The target was a dinitrogenase iron-molybdenum cofactor biosynthesis domain-containing protein.

Target sequence: MKITFASTDGVHINDHFGWCKCFYMYELQDDAFVFVKALDSSQEIIEEVDKLTYKIESLQDTNILCASHIGPRASLMVKGSGIFVLQASSENEPIASLLEKLLTLKNTNPPLWMQRFLHAPSSYNCR

Starting minibinder: QKEKIEKIYEKLKKLKEKYKDDPDFIVEVEYEGKTFADIDYDQYIDDEEVLDLNEYIWSFILSQ

This is the structural model for those sequences.
């Protein structure tokens, strides 16, 4: 299960989905979370739909997107791509703090929206 | 906090009426003695109000 954050510093959930230059992807494992990679999203695109498409493409195989802000059109497009959206309540919320909460939730009482991401994220390998 | 909880119940009440004949819609989640719906994201992906409520509930719960 992959969680991606809009962040200016790679530490806090403090950036706007539509304006961020970088995303930080993490993966939840059985008993830990690990950093996967930083995702470049710095291309400037004037047309709003093309910009939002680019931002969503930047998310790659993300299951959950966390940002401090996301506009209503952007939110609909992200949710329509099968990505669950969370908004931070404060720009001071640490990425690690939310990851610990998600890890605990996954291991104790995963909600239905989370269970869909736990089954087999790459189970259809035709090898 | 109190205003956000009231909004959650208002939104949930509307959707429970909309889906009153759907036995799969109602899933209960308890947080601090309060019950919220846990909604299957995939089954309702075409209903913007369901998606909005699910985001609002879980953003609130995880901010506590």

All structures and binding outcomes here were predicted, not measured.

## Round 1

Scoring Asp42Glu+Asn54Ile+Ser59Leu suggested far poorer binding than the starting design, which remained the incumbent. Binder Asp42 had formed a salt bridge with target Arg116, Asn54 had rested against target Phe84, and Ser59 had hydrogen-bonded to the target's Gln87 backbone. The variant could not be placed reliably, and no single substitution could be blamed.

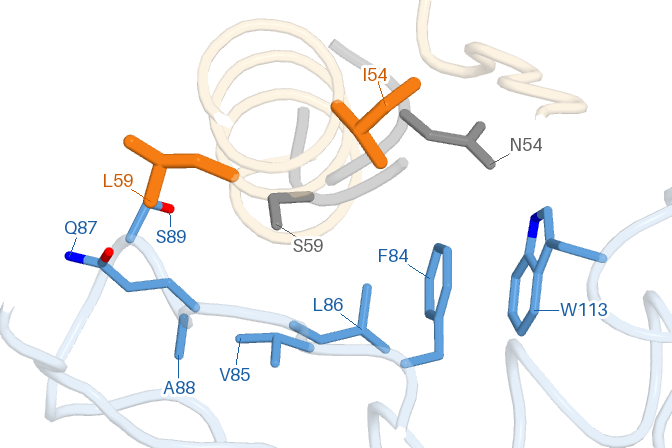
Ser59Leu and Asn54Ile, with old side chains gray, new ones orange, and target residues including Phe84, Gln87 and Trp113 blue. These views use one predicted model apiece and draw its polar contacts as dashes; the description keeps to bonds found in a majority of the models.

## Round 2

For Val27Thr+Tyr31Phe+Phe36Tyr+Asn54Ile, the model expected binding to rise, and all four were kept. On the binder's second helix, Ile54 reached target Trp113 as well as Phe84. On its first strand, Phe31 gained target Leu105, Val29 and Glu30 engaged target Asn109, and Thr27 loosened against target Leu112. Binder position 36 stayed out of contact. Better burial of nonpolar surface plausibly helped, though no substitution was isolated.

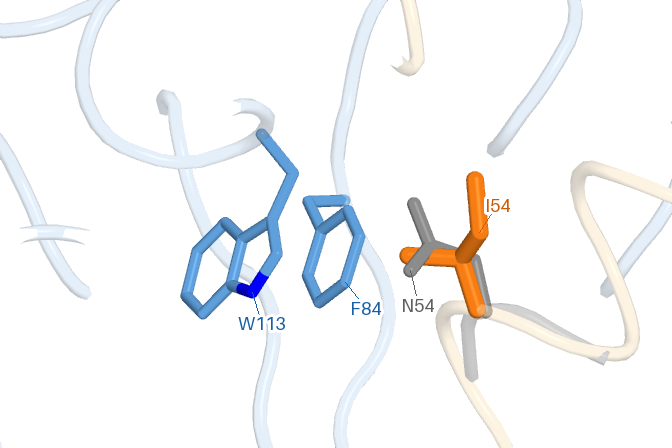
Asn54Ile beside target Phe84 and Trp113.

## Round 3

The Glu55Val variant was predicted to lose affinity and was dropped. Valine on the second helix still touched target Phe84 and Val85, but gave up glutamate's salt bridge to target Lys79 and hydrogen bond to the Val85 backbone. Packing alone apparently could not replace those polar interactions.

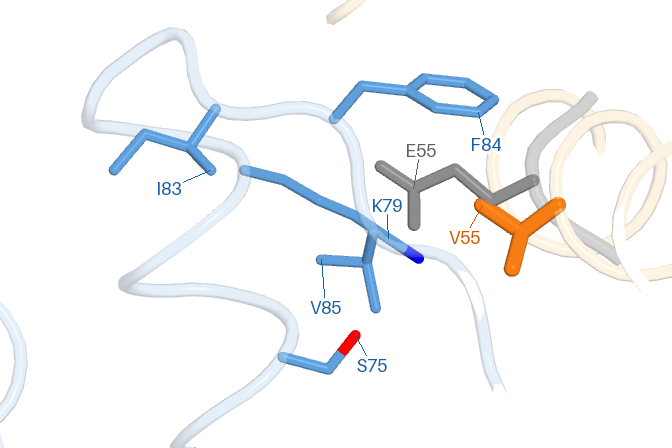
Glu55Val with target Lys79, Phe84 and Val85.

## Round 4

Scoring Glu48Asp+Gln64Phe suggested poorer binding, so the incumbent stood. The shorter acid on the second helix still met target Leu76. At the binder's C-terminus, phenylalanine traded a backbone hydrogen bond with target Lys101 for contact with target Ala88 and Glu93, possibly a poor exchange.

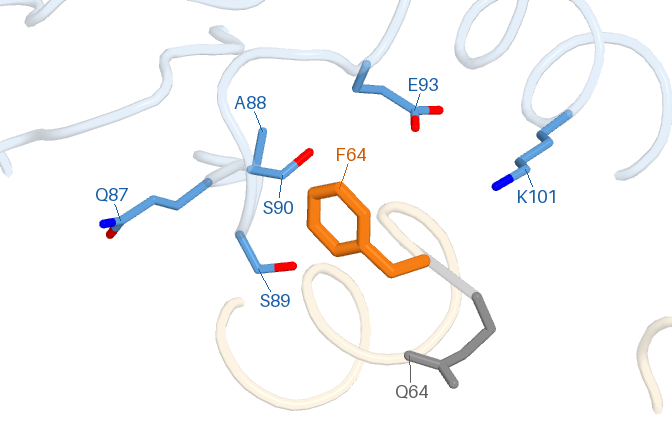
Gln64Phe near target Ala88, Glu93 and Lys101.

## Round 5

For Glu32Arg+Asp38Asn+Ile45Lys, the model expected stronger binding, making this the incumbent. Asn38, on the second strand, retained the hydrogen bond to the target's Leu112 backbone, while target Pro111 now met binder Val29 instead. In the binder's loops, Lys45 made no lasting contact and Arg32 approached target Lys101, a normally repulsive pairing. The contacts did not readily explain the gain.

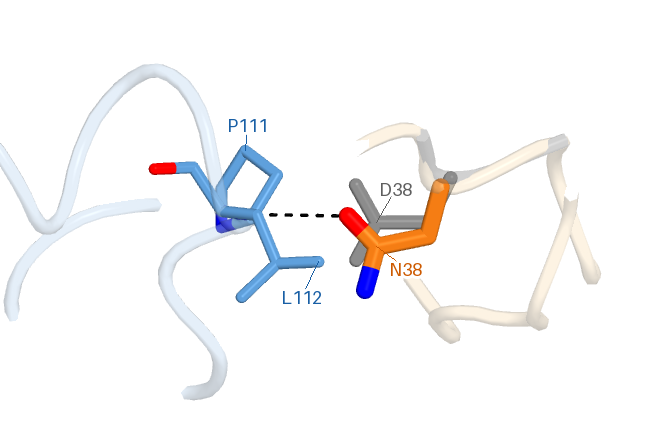
Asp38Asn beside target Pro111 and Leu112.

## Round 6

The Trp58Leu variant was predicted to lose much of its affinity and was discarded. From the second helix, tryptophan had spanned target Phe84, Leu105, Pro111 and Trp113. With leucine, no dependable binding arrangement emerged, suggesting that this hydrophobic patch needed the large indole ring.

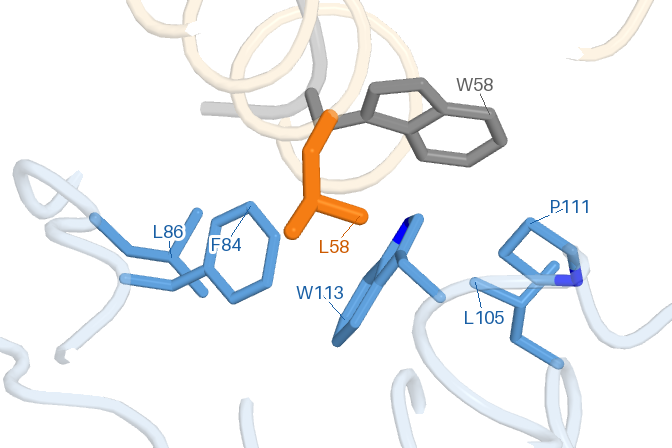
Trp58Leu among target Phe84, Leu105, Pro111 and Trp113.

## Round 7

Scoring Ile39Arg suggested weaker binding, and it was not kept. This loop isoleucine had only grazed target Leu112 and Trp113, and arginine grazed Leu112 alone. Binder Val29 and Glu30 also lost their hold on the target loop containing Asn109 and Pro111, so the cost may have been indirect.

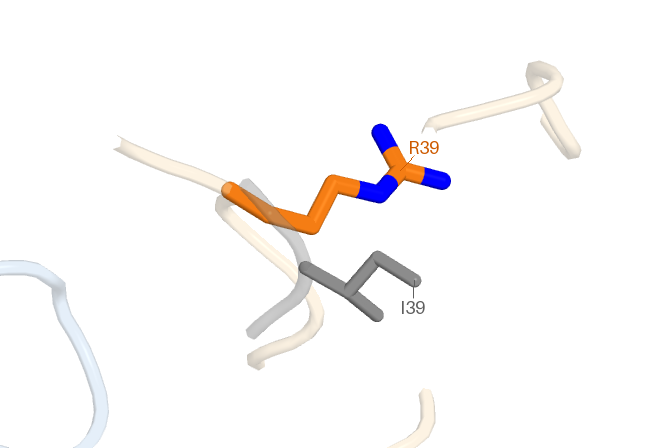
Ile39Arg, with no target residue close enough to draw.

## Round 8

For Gln1Ser, the model expected binding to rise, and serine was carried forward. Neither residue at the binder's N-terminus made steady contact with the target, leaving the improvement unexplained.

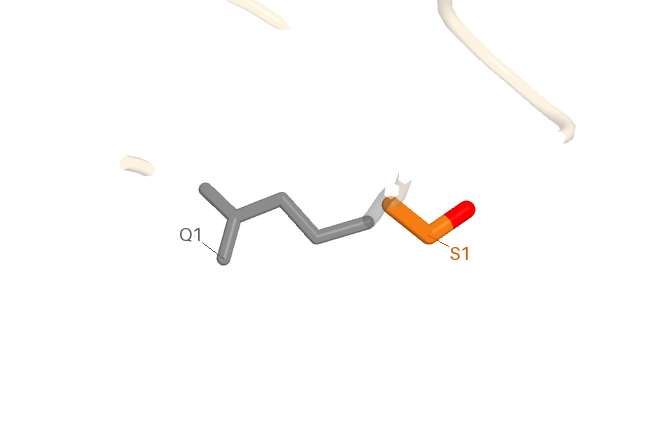
Gln1Ser, with no target residue in drawing range.

## Round 9

The Lys34Met+Ala37Pro variant was predicted to gain affinity and became the incumbent. Both positions lay on the second strand, without persistent target contact before or after. Proline restricts the backbone and might have steadied neighbouring binder Asn38, but the contacts offered no explanation.

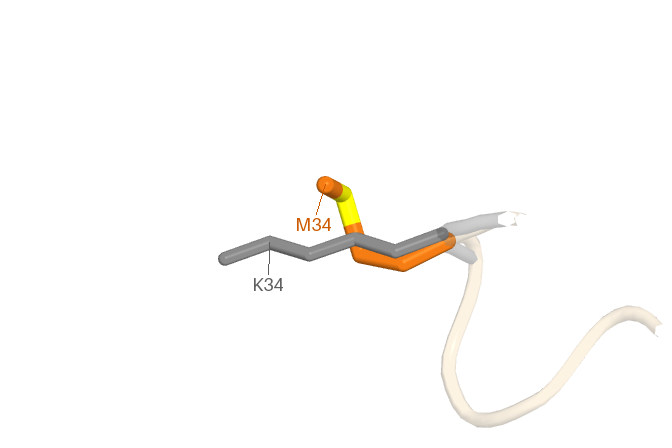
Lys34Met, with no target residue near enough to show.

## Round 10

Scoring Asn38Lys+Tyr41Leu+Ser63Trp suggested far poorer binding, and the set was dropped. Binder position 38 lost target Pro111 and Leu112, including the backbone hydrogen bond. In the following loop, Tyr41 had touched target Phe84, Trp113 and Arg116, whereas leucine reached only Trp113. Near the binder's C-terminus, Trp63 spread across target Ile13, Leu86, Leu98 and nearby residues, but this new packing evidently did not offset the losses.

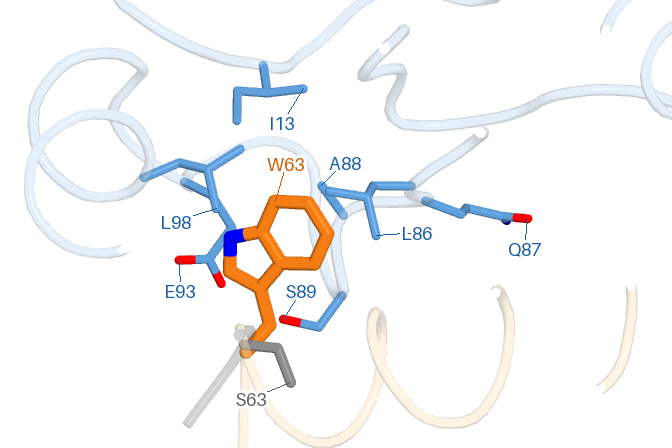
Ser63Trp with target Ile13, Leu86, Glu93 and Leu98.

## Round 11

For Ser1Gln+Arg32Glu+Asn38Asp, the model expected binding to fall sharply, so these reversions were rejected. Binder Gln1 made no steady contact, Glu32 removed the like-charge pairing with target Lys101, and Asp38 preserved the interactions with target Pro111 and Leu112. The direction agreed with rounds 5 and 8, but the contacts did not account for it.

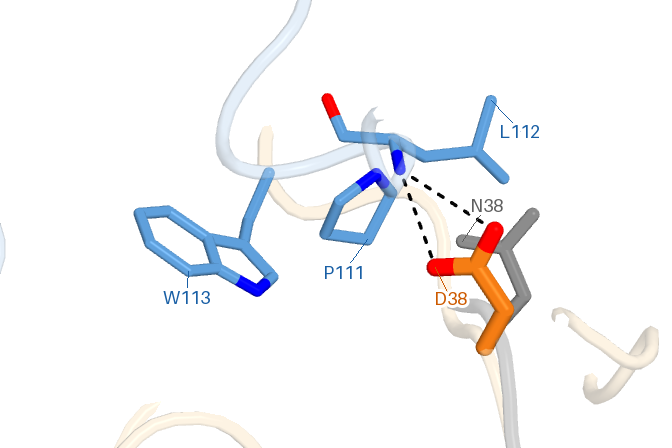
Asn38Asp beside target Pro111, Leu112 and Trp113.

## Round 12

The Arg32Gln+Ile39Met+Glu48Val variant was predicted to keep roughly the affinity of the incumbent, which stayed in place. Binder Gln32 no longer sat against target Lys101, Met39 brushed target Leu112 and Trp113 as isoleucine had, and Val48 still met target Leu76. These positions seemed to allow some variety, although opposing effects could have cancelled.

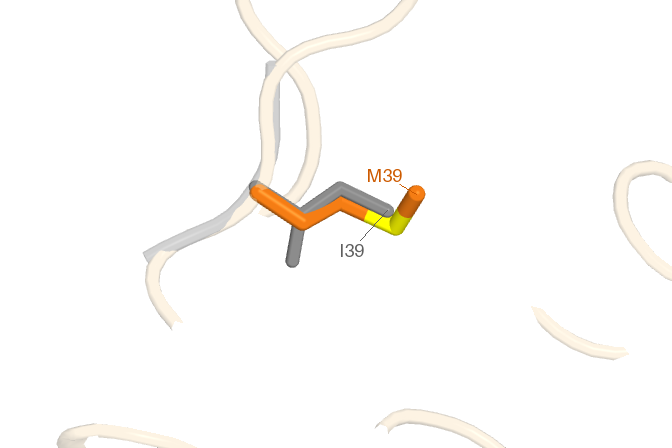
Ile39Met, with no target residue close enough to appear.

## Round 13

Scoring Val29Asn+Tyr41Met suggested much weaker binding, and neither was retained. Polar Asn29 lost valine's contacts with target Asn109 and Pro111, and the adjacent backbone hydrogen bond from binder Glu30 disappeared. Met41 kept target Phe84 and Trp113 but missed Arg116. Either substitution, or both, could have been responsible.

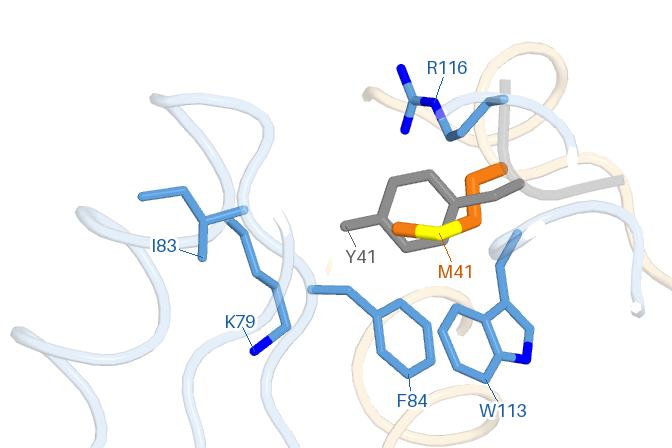
Tyr41Met with target Phe84, Trp113 and Arg116.

## Round 14

For Val29Thr+Phe31Met, the model expected binding to fall, and the incumbent stood. Threonine, similar to valine in size but more polar, lost target Asn109 and Pro111. Flexible methionine lost the phenyl ring's contacts with target Thr104 and Leu105. With binder Glu30's hydrogen bond also gone, the first strand appeared to have disengaged.

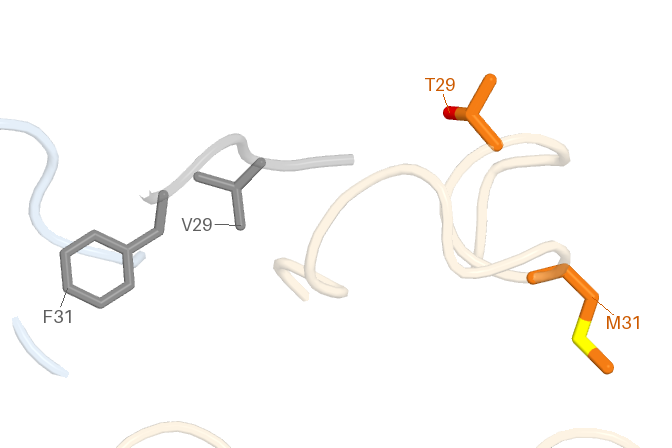
Phe31Met and Val29Thr, with the old binder overlaid on the new pose and no target residue near enough to draw.

## Round 15

The Arg32Glu+Tyr41Phe+Ile54Ala+Glu55Gln variant was predicted to lose affinity and was set aside. Binder Glu32 had no steady partner, Phe41 missed target Arg116, and the small Ala54 lost target Trp113 and only skimmed Phe84. Gln55 replaced the salt bridge with hydrogen bonds to target Ser75 and Lys79. Thinner packing and the missing charge pair were plausible causes, but could not be separated.

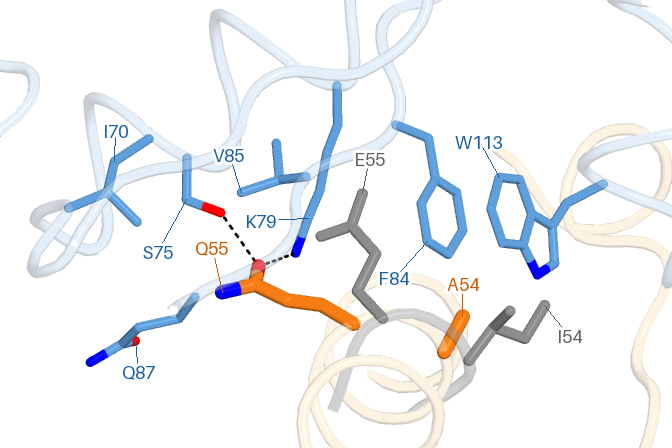
Glu55Gln and Ile54Ala with target Ser75, Lys79, Phe84 and Trp113.

## Round 16

Scoring Ser59Gln+Leu62Ala suggested far poorer binding, and the pair was rejected. On the second helix, Ser59 had hydrogen-bonded to the target's Gln87 backbone and Leu62 had nestled against target Leu86 and Leu98. The variant gave no trustworthy complex. Crowding at position 59, lost hydrophobic bulk at 62, or both may have contributed.

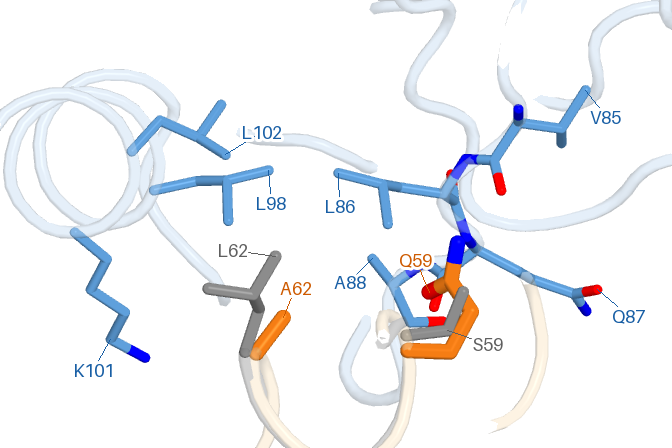
Leu62Ala and Ser59Gln overlaid on the earlier design's pose, near target Leu86, Gln87 and Leu98.

## What the predictions favored

The best design came from round 9 and was predicted to bind far better than the start, with a confidently modelled interface. It carried Gln1Ser+Val27Thr+Tyr31Phe+Glu32Arg+Lys34Met+Phe36Tyr+Ala37Pro+Asp38Asn+Ile45Lys+Asn54Ile.

Final sequence: SKEKIEKIYEKLKKLKEKYKDDPDFITEVEFRGMTYPNIDYDQYKDDEEVLDLIEYIWSFILSQ

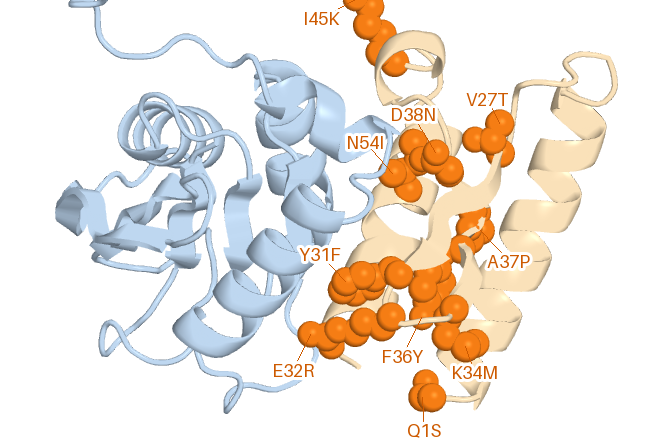
The final complex, with the target pale blue, the binder pale orange and side chains differing from the start as orange spheres.

The predictions favored bulky nonpolar cover for target Phe84, Leu105, Pro111 and Trp113. Binder Trp58 was central, flanked by Ile54, Tyr41, Val29 and Phe31, while Leu62 extended the cover to target Leu86 and Leu98. Of the residues tried at binder position 41, only tyrosine also reached target Arg116.

Around that patch, the favored design set acids against target bases, with Glu55 and Asp52 facing Lys79 and Asp42 facing Arg116. Binder Asn38 and Ser59 offered compact polar side chains to the target backbone.

Single substitutions argued against leucine at binder position 58, valine at 55 and arginine at 39. Combined substitutions argued, less directly, against polar residues at 29, replacing Tyr41, enlarging Ser59, and trimming Ile54 or Leu62 to alanine.